# Working through changes to a minibinder against an ATPase

The binder covers a largely helical surface of the target, an ATPase or one domain of it. Aromatic and aliphatic side chains mingle there with polar and positively charged ones, and loops border the helices. The binder itself has 65 residues and three helices.

Target sequence: MNEYPKTLADALAMYHKKPTGNVDWDQAVLASCRNKEKSSSTWLELHDVALKVHYDIEKARLSSFDLQDEGTYKAHAKLLLYIANNVVLARQRRQFVIDDNNRSVIRFLLYYFNGCPLAEEVFPGRGYKLHKNIMLQGGVGVGKTMLMQVFSEYLMRIRSPRFFYNLSVTQMVNYYTLHNNLDRFTFNEEENKGFQCTPVNICLNDIGIQDKTFFGMDTGLLTDEFLHARNEIWTQYGKCAHLTTNLDDKALRKRFERNDGFGRLVDRFKTYNIIPMGGVSRR

Starting binder sequence: MTRKEIKKWLKLVEENADFYSDEFSELSIAFAKYQIEKTKDPEDKKLFKKIYNALVFHLEQKRKL

Co-folded model of the target and the binder:
């Protein structure tokens, strides 16, 4: 009976051989141990075996949300990278690049979205909390919206209760133009036929955009309506409303304090972890 | 390896290397390096270099997190 090896090391051990550190010899031995041709087909078969063995190990780890366990953390990080490269960025023919500007944000979000207390240690002194919403803040092209798209897909695949839908300001405006309400993105009363509200976690991307690409509509008024409703939803149902913005702190204050005559930026977004994403990568 | 097989390997690496164990990544890098050194056909050598670069990139990205 052919037992399926669980690791590459197990596969090599099944043929009673030990790698010598000589790459040419080890490759020849590996190919020969399958009693197969010294062709690339032998290598491709080993690839399938190794991938399946590793997947079975990772599957068990991906069923756990305990990211304090380093093995579990690494399994989730690998899935996140796979999703970034093969689901979100695949059509753009781009690779997801981890650099000094995004590494800690990615680590924080992995902990945060899994309810891991280590999230609060990633950025000492910033006062980030697991119960608050996420606002990713930074310039154009730093990857804020893409990162939230990656995390949304990741959370769906691990069946996380923290899964959220992504919404753009453009999509919100289009919906409002057709339906004259924001119900689907707020209390979601119509899905429950007016009997009970069923709000969901959501991320509104690119807040603060006001230009004629939105047909002259002041998206700020709709954004204010959305945020007002979502603050009540956060309080009553514990459902998050994450945000991304290109606006820096000064621009955010000017935009939202002007429409809220009583609020400061800190008071307006007191339920948010505001996470700056610095640096512009030339992709 | 035939060119068709090399192209299949490149596609598998691009799609799956994020899930490789460190050991399989290192073994794959070593085999790609061996093929680069041994292969005489310039086009096949170019494909093996793409495989090598993809393997190294994915391994380094995983190690950053």
């Amino acid at each position: 009976m052919n037992e399926y090896p669980k690791t590459l090391a197990d596969a090599l051990a099944m043929y009673h051989k030990k790698p010598t550190g000589n790459v040419d010899w080890d490759q020849a031995v590996l190919a020969s141990c399958r009693n197969k041709e010294k062709s690339s087909s032998t290598w491709l078969e080993l690839h399938d075996v190794a991938l399946k063995v590793h997947y079975d190990i990772e599957k068990a780890r991906l069923s756990s949300f305990d990211l304090q366990d380093e093995g579990t953390y690494k399994a989730h990080a690998k899935l996140l990278l796979y999703i970034a490269n093969n689901v979100v960025l695949a059509r753009q023919r781009r690779q997801f690049v981890i650099d000094d500007n995004n590494r800690s944000v990615i680590r924080f979000l992995l902990y945060y979205f899994n309810g891991c207390p280590l999230a609060e240690e990633v950025f000492p002194g910033r006062g980030y909390k697991l119960h608050k919403n996420i606002m990713l803040q930074g310039g154009v092209g730093v990857g804020k919206t893409m990162l939230m798209q990656v995390f949304s897909e990741y959370l769906m695949r691990i069946r996380s209760p923290r899964f959220f839908y992504n919404l753009s300001v453009t999509q919100m405006v289009n919906y409002y133009t057709l339906h004259n309400n924001l119900d689907r993105f707020t209390f979601n009363e119509e899905e429950n036929k007016g009997f009970q509200c069923t709000p969901v976690n959501i991320c509104l991307n690119d807040i603060g955009i006001q230009d004629k690409t939105f047909f002259g509509m002041d998206t700020g008024l709709l954004t204010d309506e959305f945020l007002h409703a979502r603050n009540e939803i956060w309080t009553q149902y514990g459902k998050c409303a994450h945000l991304t913005t290109n606006l820096d702190d000064k621009a955010l204050r000017k935009r939202f304090e002007r429409n809220d005559g009583f609020g400061r930026l800190v008071d307006r977004f007191k339920t948010y972890n505001i996470i700056p994403m610095g640096g512009v990568s030339r992709r | 390896m035939t060119r068709k097989e090399i192209k299949k390997w490149l596609k598998l690496v691009e799609e799956n290397a994020d899930f490789y164990s460190d050991e399989f990544s290192e073994l794959s890098i070593a085999f790609a390096k061996y093929q680069i050194e041994k292969t005489k056909d310039p086009e096949d050598k170019k494909l093996f270099k793409k495989i090598y670069n993809a393997l190294v990139f994915h391994l380094e990205q995983k190690r950053k997190l």

Every structure here is predicted, and every binding outcome is computed from those structures rather than measured. Each variant is compared with the parent sequence, meaning the best design so far. Residues belong to the binder unless marked as the target's.

## Glu15 to Asn, Phe31 to Val and Lys64 to Gln

I'm deciding whether to order this variant. Is it predicted to bind better or worse than the parent sequence?

Result: Worse; predicted binding drops, and the changes are discarded. Glu15 in the first helix makes a backbone hydrogen bond with target Asn86, whereas Asn15 only grazes target Tyr82 and Asn86. Val31 keeps the contact with target Trp43 and adds target Tyr15. Gln64 still rests against target Ile98, but exchanges lysine's hydrogen bond to that backbone for bonds with target Arg103. The new contacts may not repay the lost bonds, though no single change can be blamed.

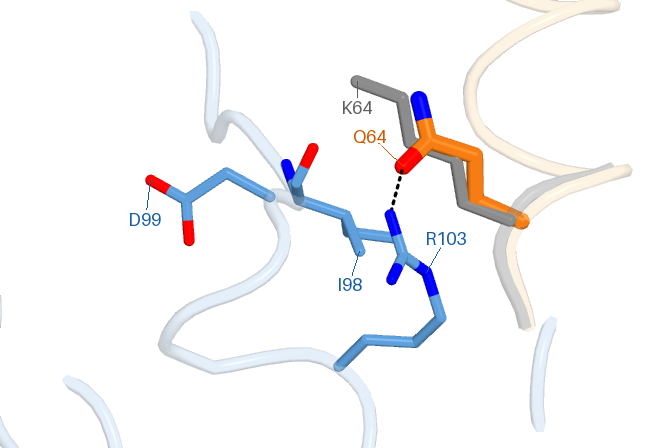
Lys64 to Gln, with the old side chain gray, the new one orange, and target Ile98, Asp99 and Arg103 blue. Here and below, any dashes link polar atoms that lie close in one sampled model; the text goes by what most predictions agree on, which may be fewer bonds.

## Lys8 to Val, Leu12 to Glu and Asn16 to His

Do these changes make the modelled association less stable?

Result: Yes, far less stable in the prediction, so the parent sequence stays. Lys8, Leu12 and Asn16 line one face of the first helix, meeting target Leu44, His47 and Leu51 respectively. The variant cannot be placed reliably on the target. Burying a charge where leucine sat is a plausible cost, but that change is not tested alone.

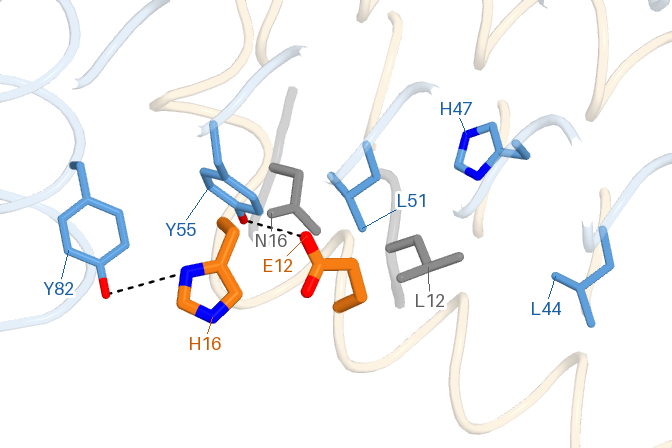
Leu12 to Glu and Asn16 to His, beside target Leu44, His47, Leu51, Tyr55 and Tyr82.

## Phe19 to Leu

Suppose someone swaps in leucine here. Would that be an upgrade for predicted binding?

Result: Yes, a large predicted upgrade, and this variant becomes the parent sequence. At the end of the first helix, Phe19 lies against target Leu79 and Tyr82 and makes a backbone hydrogen bond with target His54. Leucine keeps all but the contact with target Leu79. Elsewhere, Phe57 and Gln61 lose their packing against target Val97. These losses do not explain the gain; perhaps the smaller side chain fits more comfortably.

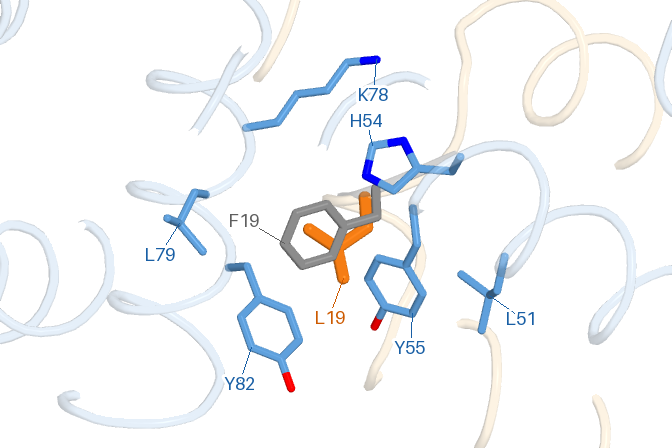
Phe19 to Leu, among target Leu51, His54, Tyr55, Lys78, Leu79 and Tyr82.

## Leu12 to His, Glu23 to Ser and Gln61 to Phe

Can this variant be expected to out-bind the parent sequence?

Result: No, it is predicted to fall far short and is dropped. In the parent sequence, Leu12 touches target His47, Gln61 hydrogen-bonds to the backbone of target Ile98, and Glu23 has no consistent partner. The variant's position on the target is uncertain. Phenylalanine cannot supply glutamine's side-chain hydrogen bond, and histidine makes a hydrophobic contact more polar; either could contribute.

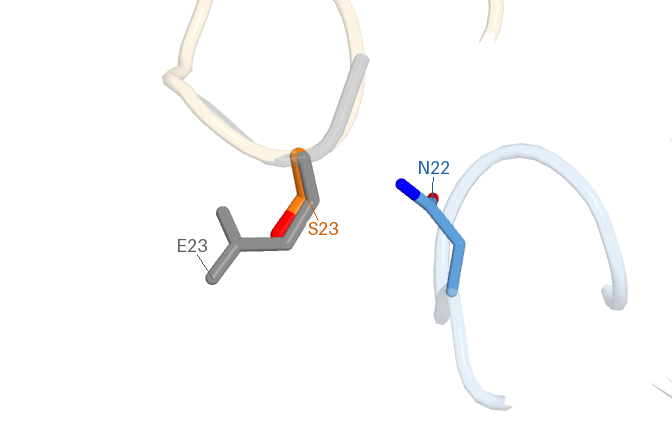
Glu23 to Ser near target Asn22, with the variant laid onto the parent sequence's pose.

## Met1 to Asn, Glu23 to Leu and Glu26 to Arg

Would these count as affinity-maturing changes in the model?

Result: Yes, predicted affinity improves, and all three join the parent sequence. None of the replaced residues has a steady target contact just before this step. Asn1 now hydrogen-bonds to the backbone and side chain of target Ser40, and Leu23 in the second helix meets the ring of target Tyr15. Arg26 finds no lasting partner.

Other contacts shift too: Leu12 and Val13 gain target Trp43, Leu27 loses it, and Trp9 trades target Leu44 for target Ser40. Pairing an amide with a hydroxyl and a leucine with an aromatic ring makes chemical sense, but the credit belongs to the set.

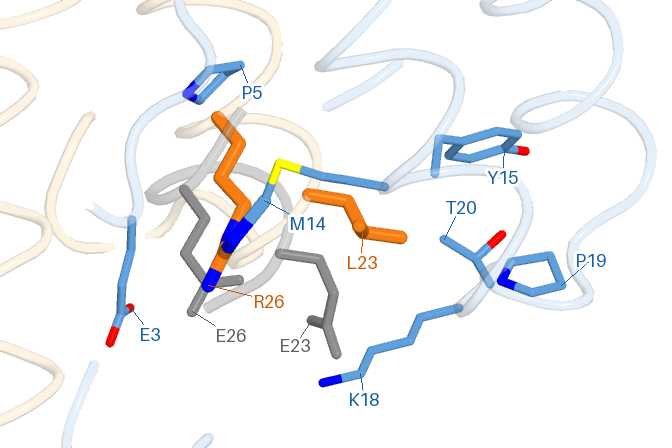
Glu23 to Leu and Glu26 to Arg, near target residues including Met14, Tyr15, Lys18 and Thr20.

## Lys64 to Glu

Going by predicted binding, would I regret ordering this change?

Result: Probably; computed binding gets much worse, and lysine stays. Lys64, at the end of the third helix, lies against target Ile98 and makes backbone-mediated hydrogen bonds with it and target Arg103. With glutamate, no dependable complex emerges. Simple charge pairing does not explain this, since an arginine is nearby. Lysine's reach or its ability to donate a hydrogen bond may matter more.

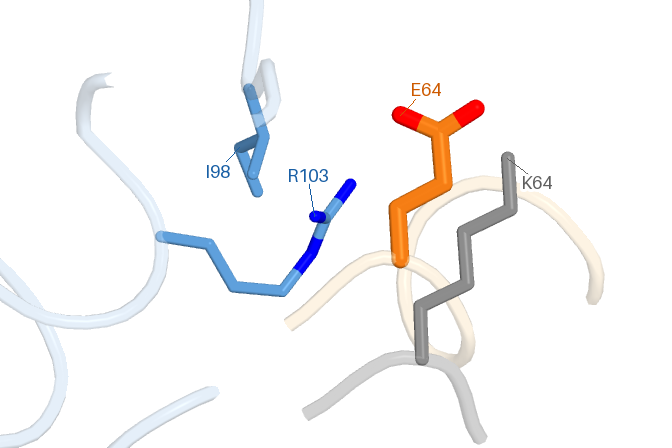
Lys64 to Glu, beside target Ile98 and Arg103.

## Gln61 to Asn

If I order this variant, should I expect better or worse binding than from the parent sequence?

Result: Much worse; predicted binding drops sharply, and glutamine is retained. In the current parent sequence, Gln61 in the third helix contacts target Val97 and Ile98 and hydrogen-bonds to the latter's backbone. The variant has no well-defined placement. Asparagine offers the same amide on a chain one carbon shorter, which suggests that reach matters.

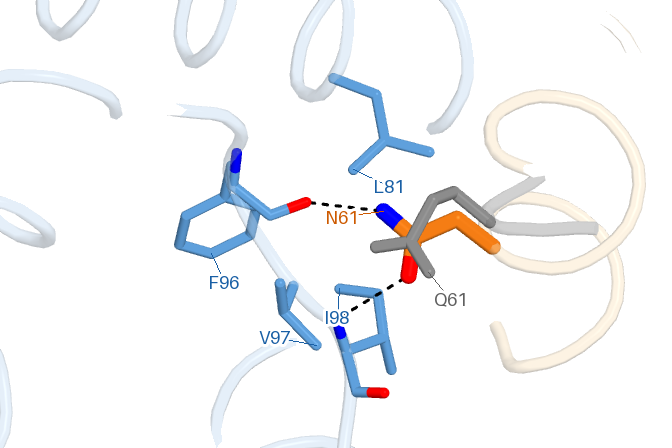
Gln61 to Asn, with target Leu81, Phe96, Val97 and Ile98.

## Arg63 to Tyr

Does tyrosine here make the predicted association less stable?

Result: Yes, the modelled association becomes far less stable, and the change is set aside. Arg63 in the third helix has no persistent target contact, yet the variant lacks a trustworthy bound arrangement. The contacts leave this unexplained.

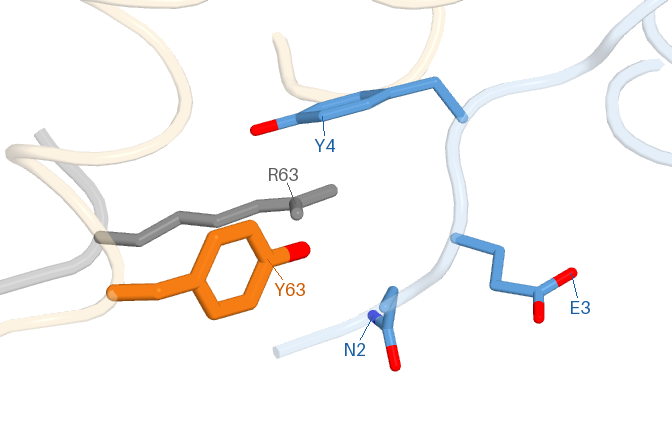
Arg63 to Tyr, with target Asn2, Glu3 and Tyr4.

## Leu27 to Phe

Suppose phenylalanine replaces this leucine. Is that an upgrade for modelled binding?

Result: No, a large predicted downgrade, so leucine remains. Leu27 in the second helix only brushes target Val29, Cys33 and Leu46. A bigger hydrophobic group might seem able to close the gap, but the variant has no reliable docking position. The rigid ring may not fit the available space.

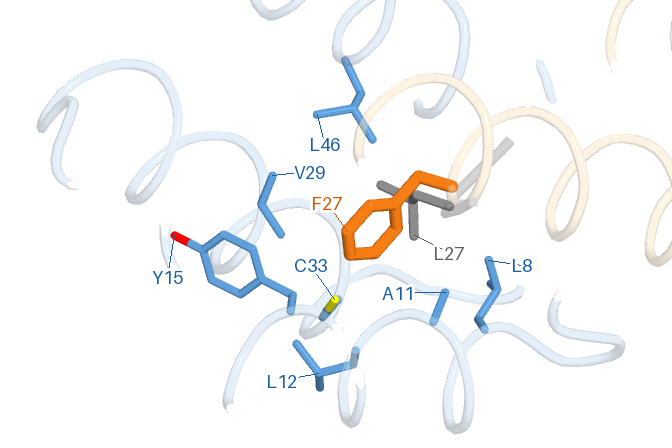
Leu27 to Phe, among target residues including Leu8, Tyr15, Val29, Cys33 and Leu46.

## Phe24 to Ile, Phe57 to Trp and Gln61 to Ile

Can this combination out-bind the parent sequence in the prediction?

Result: No, its computed binding falls far short, and it is not kept. Phe24 in the second helix nestles among target Trp25, Trp43, Leu46, His47 and Ala50. Phe57 meets target Gln95, and Gln61 bonds to the backbone of target Ile98. The variant's contacts are too uncertain to read. Isoleucine may underfill the space at position 24 and has no amide for position 61, but these effects cannot be separated.

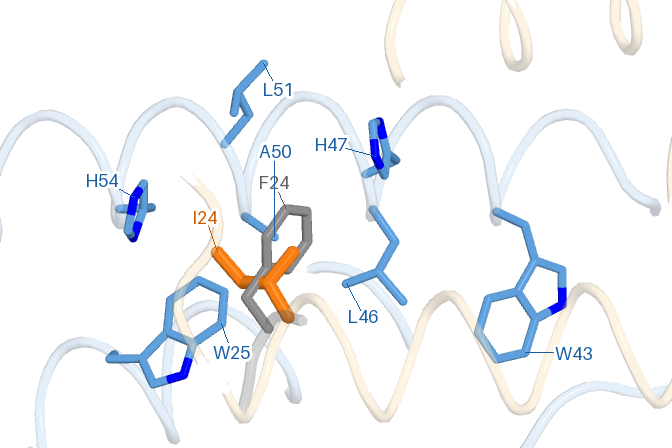
Phe24 to Ile, among target residues including Trp25, Trp43, Leu46, His47 and Ala50.

## Lys62 to Glu

Would this change be expected to mature affinity?

Result: No, it greatly erodes predicted affinity and is rejected. Lys62 in the third helix lies along target Lys78 and Leu81. Glutamate keeps only the former contact, and Glu15 loses its backbone hydrogen bond with target Asn86. Although an acid beside a target lysine looks attractive, the long hydrocarbon stem of Lys62 may be worth more here.

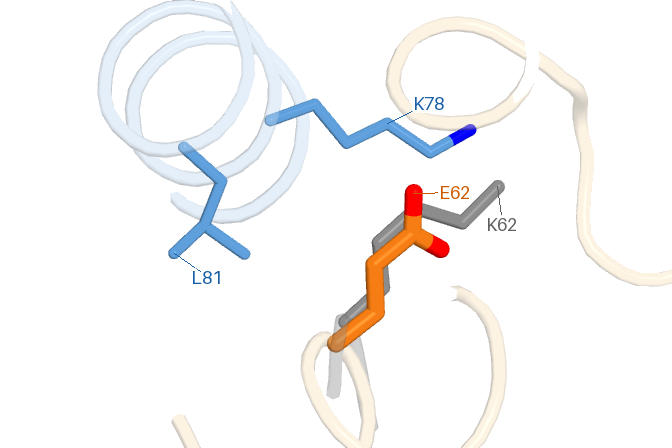
Lys62 to Glu, beside target Lys78 and Leu81.

## Arg26 to Val, Lys33 to Tyr and Gln61 to Lys

Do the binding predictions suggest I'd regret ordering this variant?

Result: Probably; predicted binding is far worse, and the parent sequence stands. Arg26 and Lys33 in the second helix have no regular target partners, whereas Gln61 engages target Val97 and Ile98. The variant settles into no clear position. Losing glutamine is a reasonable suspect, given the asparagine result, but the other changes may contribute.

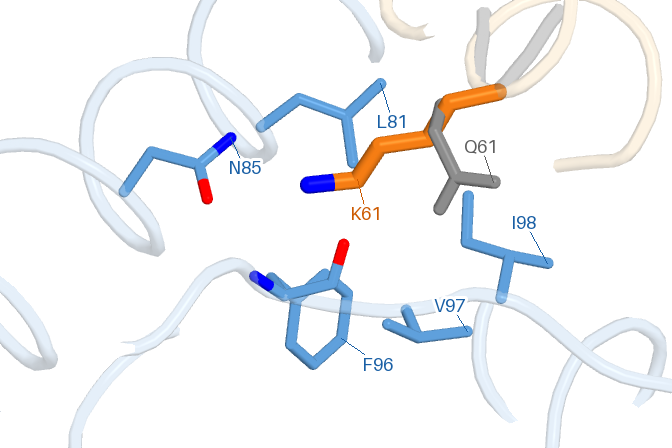
Gln61 to Lys near target Leu81, Asn85, Phe96, Val97 and Ile98, with the variant laid onto the parent sequence's pose.

## Asp18 to Tyr, Phe31 to Trp and Lys64 to Gln

I'm considering ordering this variant. Is its computed binding better or worse than that of the parent sequence?

Result: Far worse; predicted binding drops steeply, and nothing is carried forward. Asp18 contacts target Leu81 and Tyr82 and hydrogen-bonds to target Asn85. Phe31 rests on target Lys38, Thr42 and Trp43, while Lys64 engages target Ile98 and Arg103. No firm arrangement is found for the variant. Two enlarged side chains could crowd the interface, and losing Lys64 may add to the cost.

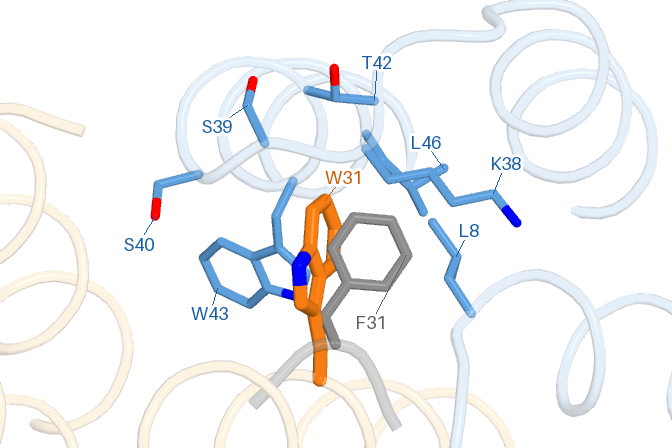
Phe31 to Trp, near target residues including Lys38, Thr42, Trp43 and Leu46.

## Val13 to Asn

Does this change destabilize the modelled association?

Result: Yes, predicted stability falls greatly, so valine stays. Val13 in the first helix touches target Trp43, and with asparagine the binder cannot be positioned with confidence. A polar amide is probably a poor substitute for a small hydrophobic group against this ring.

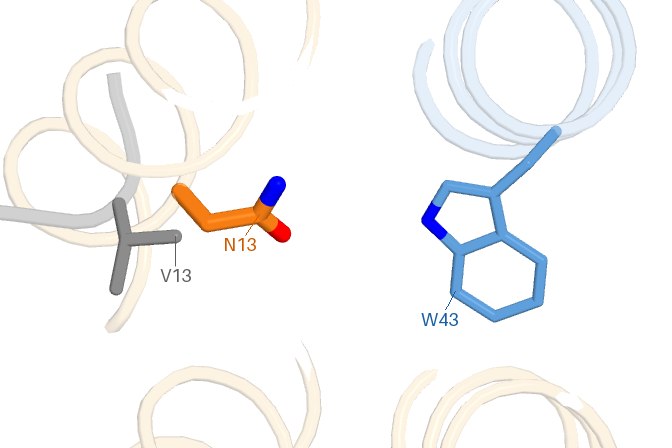
Val13 to Asn, beside target Trp43.

## Trp9 to Ile, Arg26 to Met and Val56 to Ile

Suppose someone makes these swaps together. Would predicted binding get an upgrade?

Result: No, a large predicted downgrade, and the parent sequence is unchanged. Trp9 in the first helix covers target Ser40 and Trp43, while Arg26 and Val56 make no steady contact. The variant yields no convincing complex. Removing the broad tryptophan ring is a plausible cause, though it is not isolated.

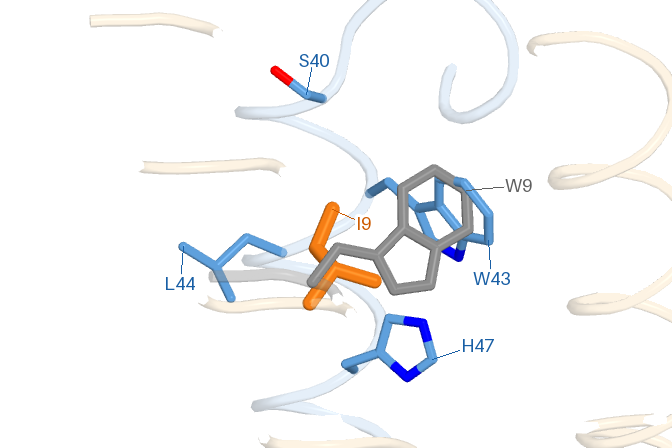
Trp9 to Ile, with target Ser40, Trp43, Leu44 and His47.

## The resulting design

The best design carries Met1 to Asn, Phe19 to Leu, Glu23 to Leu and Glu26 to Arg. It is predicted to bind far better than the starting binder, with a confidently modelled interface.

Final binder sequence: NTRKEIKKWLKLVEENADLYSDLFSRLSIAFAKYQIEKTKDPEDKKLFKKIYNALVFHLEQKRKL

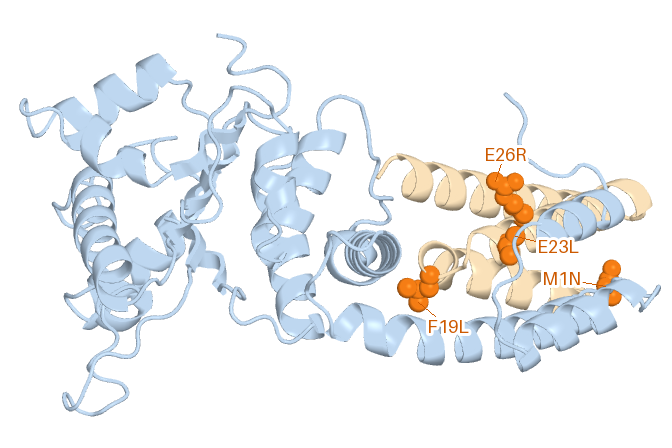
The whole final complex, with the target pale blue, the binder pale orange, and side chains that differ from the start as orange spheres.

## What this target wants from a binder

Around target Trp43 and His47, the predictions favor a hydrophobic face built from Trp9, Leu12, Val13, Tyr20, Phe24 and Phe31. Of these, only Val13 is tested alone. Beside target His54 and Tyr82, they clearly prefer leucine to phenylalanine at position 19. A polar Asn1 near target Ser40 and a nonpolar Leu23 near target Tyr15 are favored as a set with Arg26.

At the binder's C-terminal end, the predictions favor long side chains: Gln61 and Lys64 reaching the backbone of target Ile98, and Lys62 lying against target Leu81. Leu65 adds hydrophobic packing there, though it is never varied.

They argue against shortening Gln61, placing glutamate at position 62 or 64, putting a polar amide at position 13, or enlarging Leu27 to phenylalanine. Arg63 shows that even a residue without steady target contacts may not be free to change.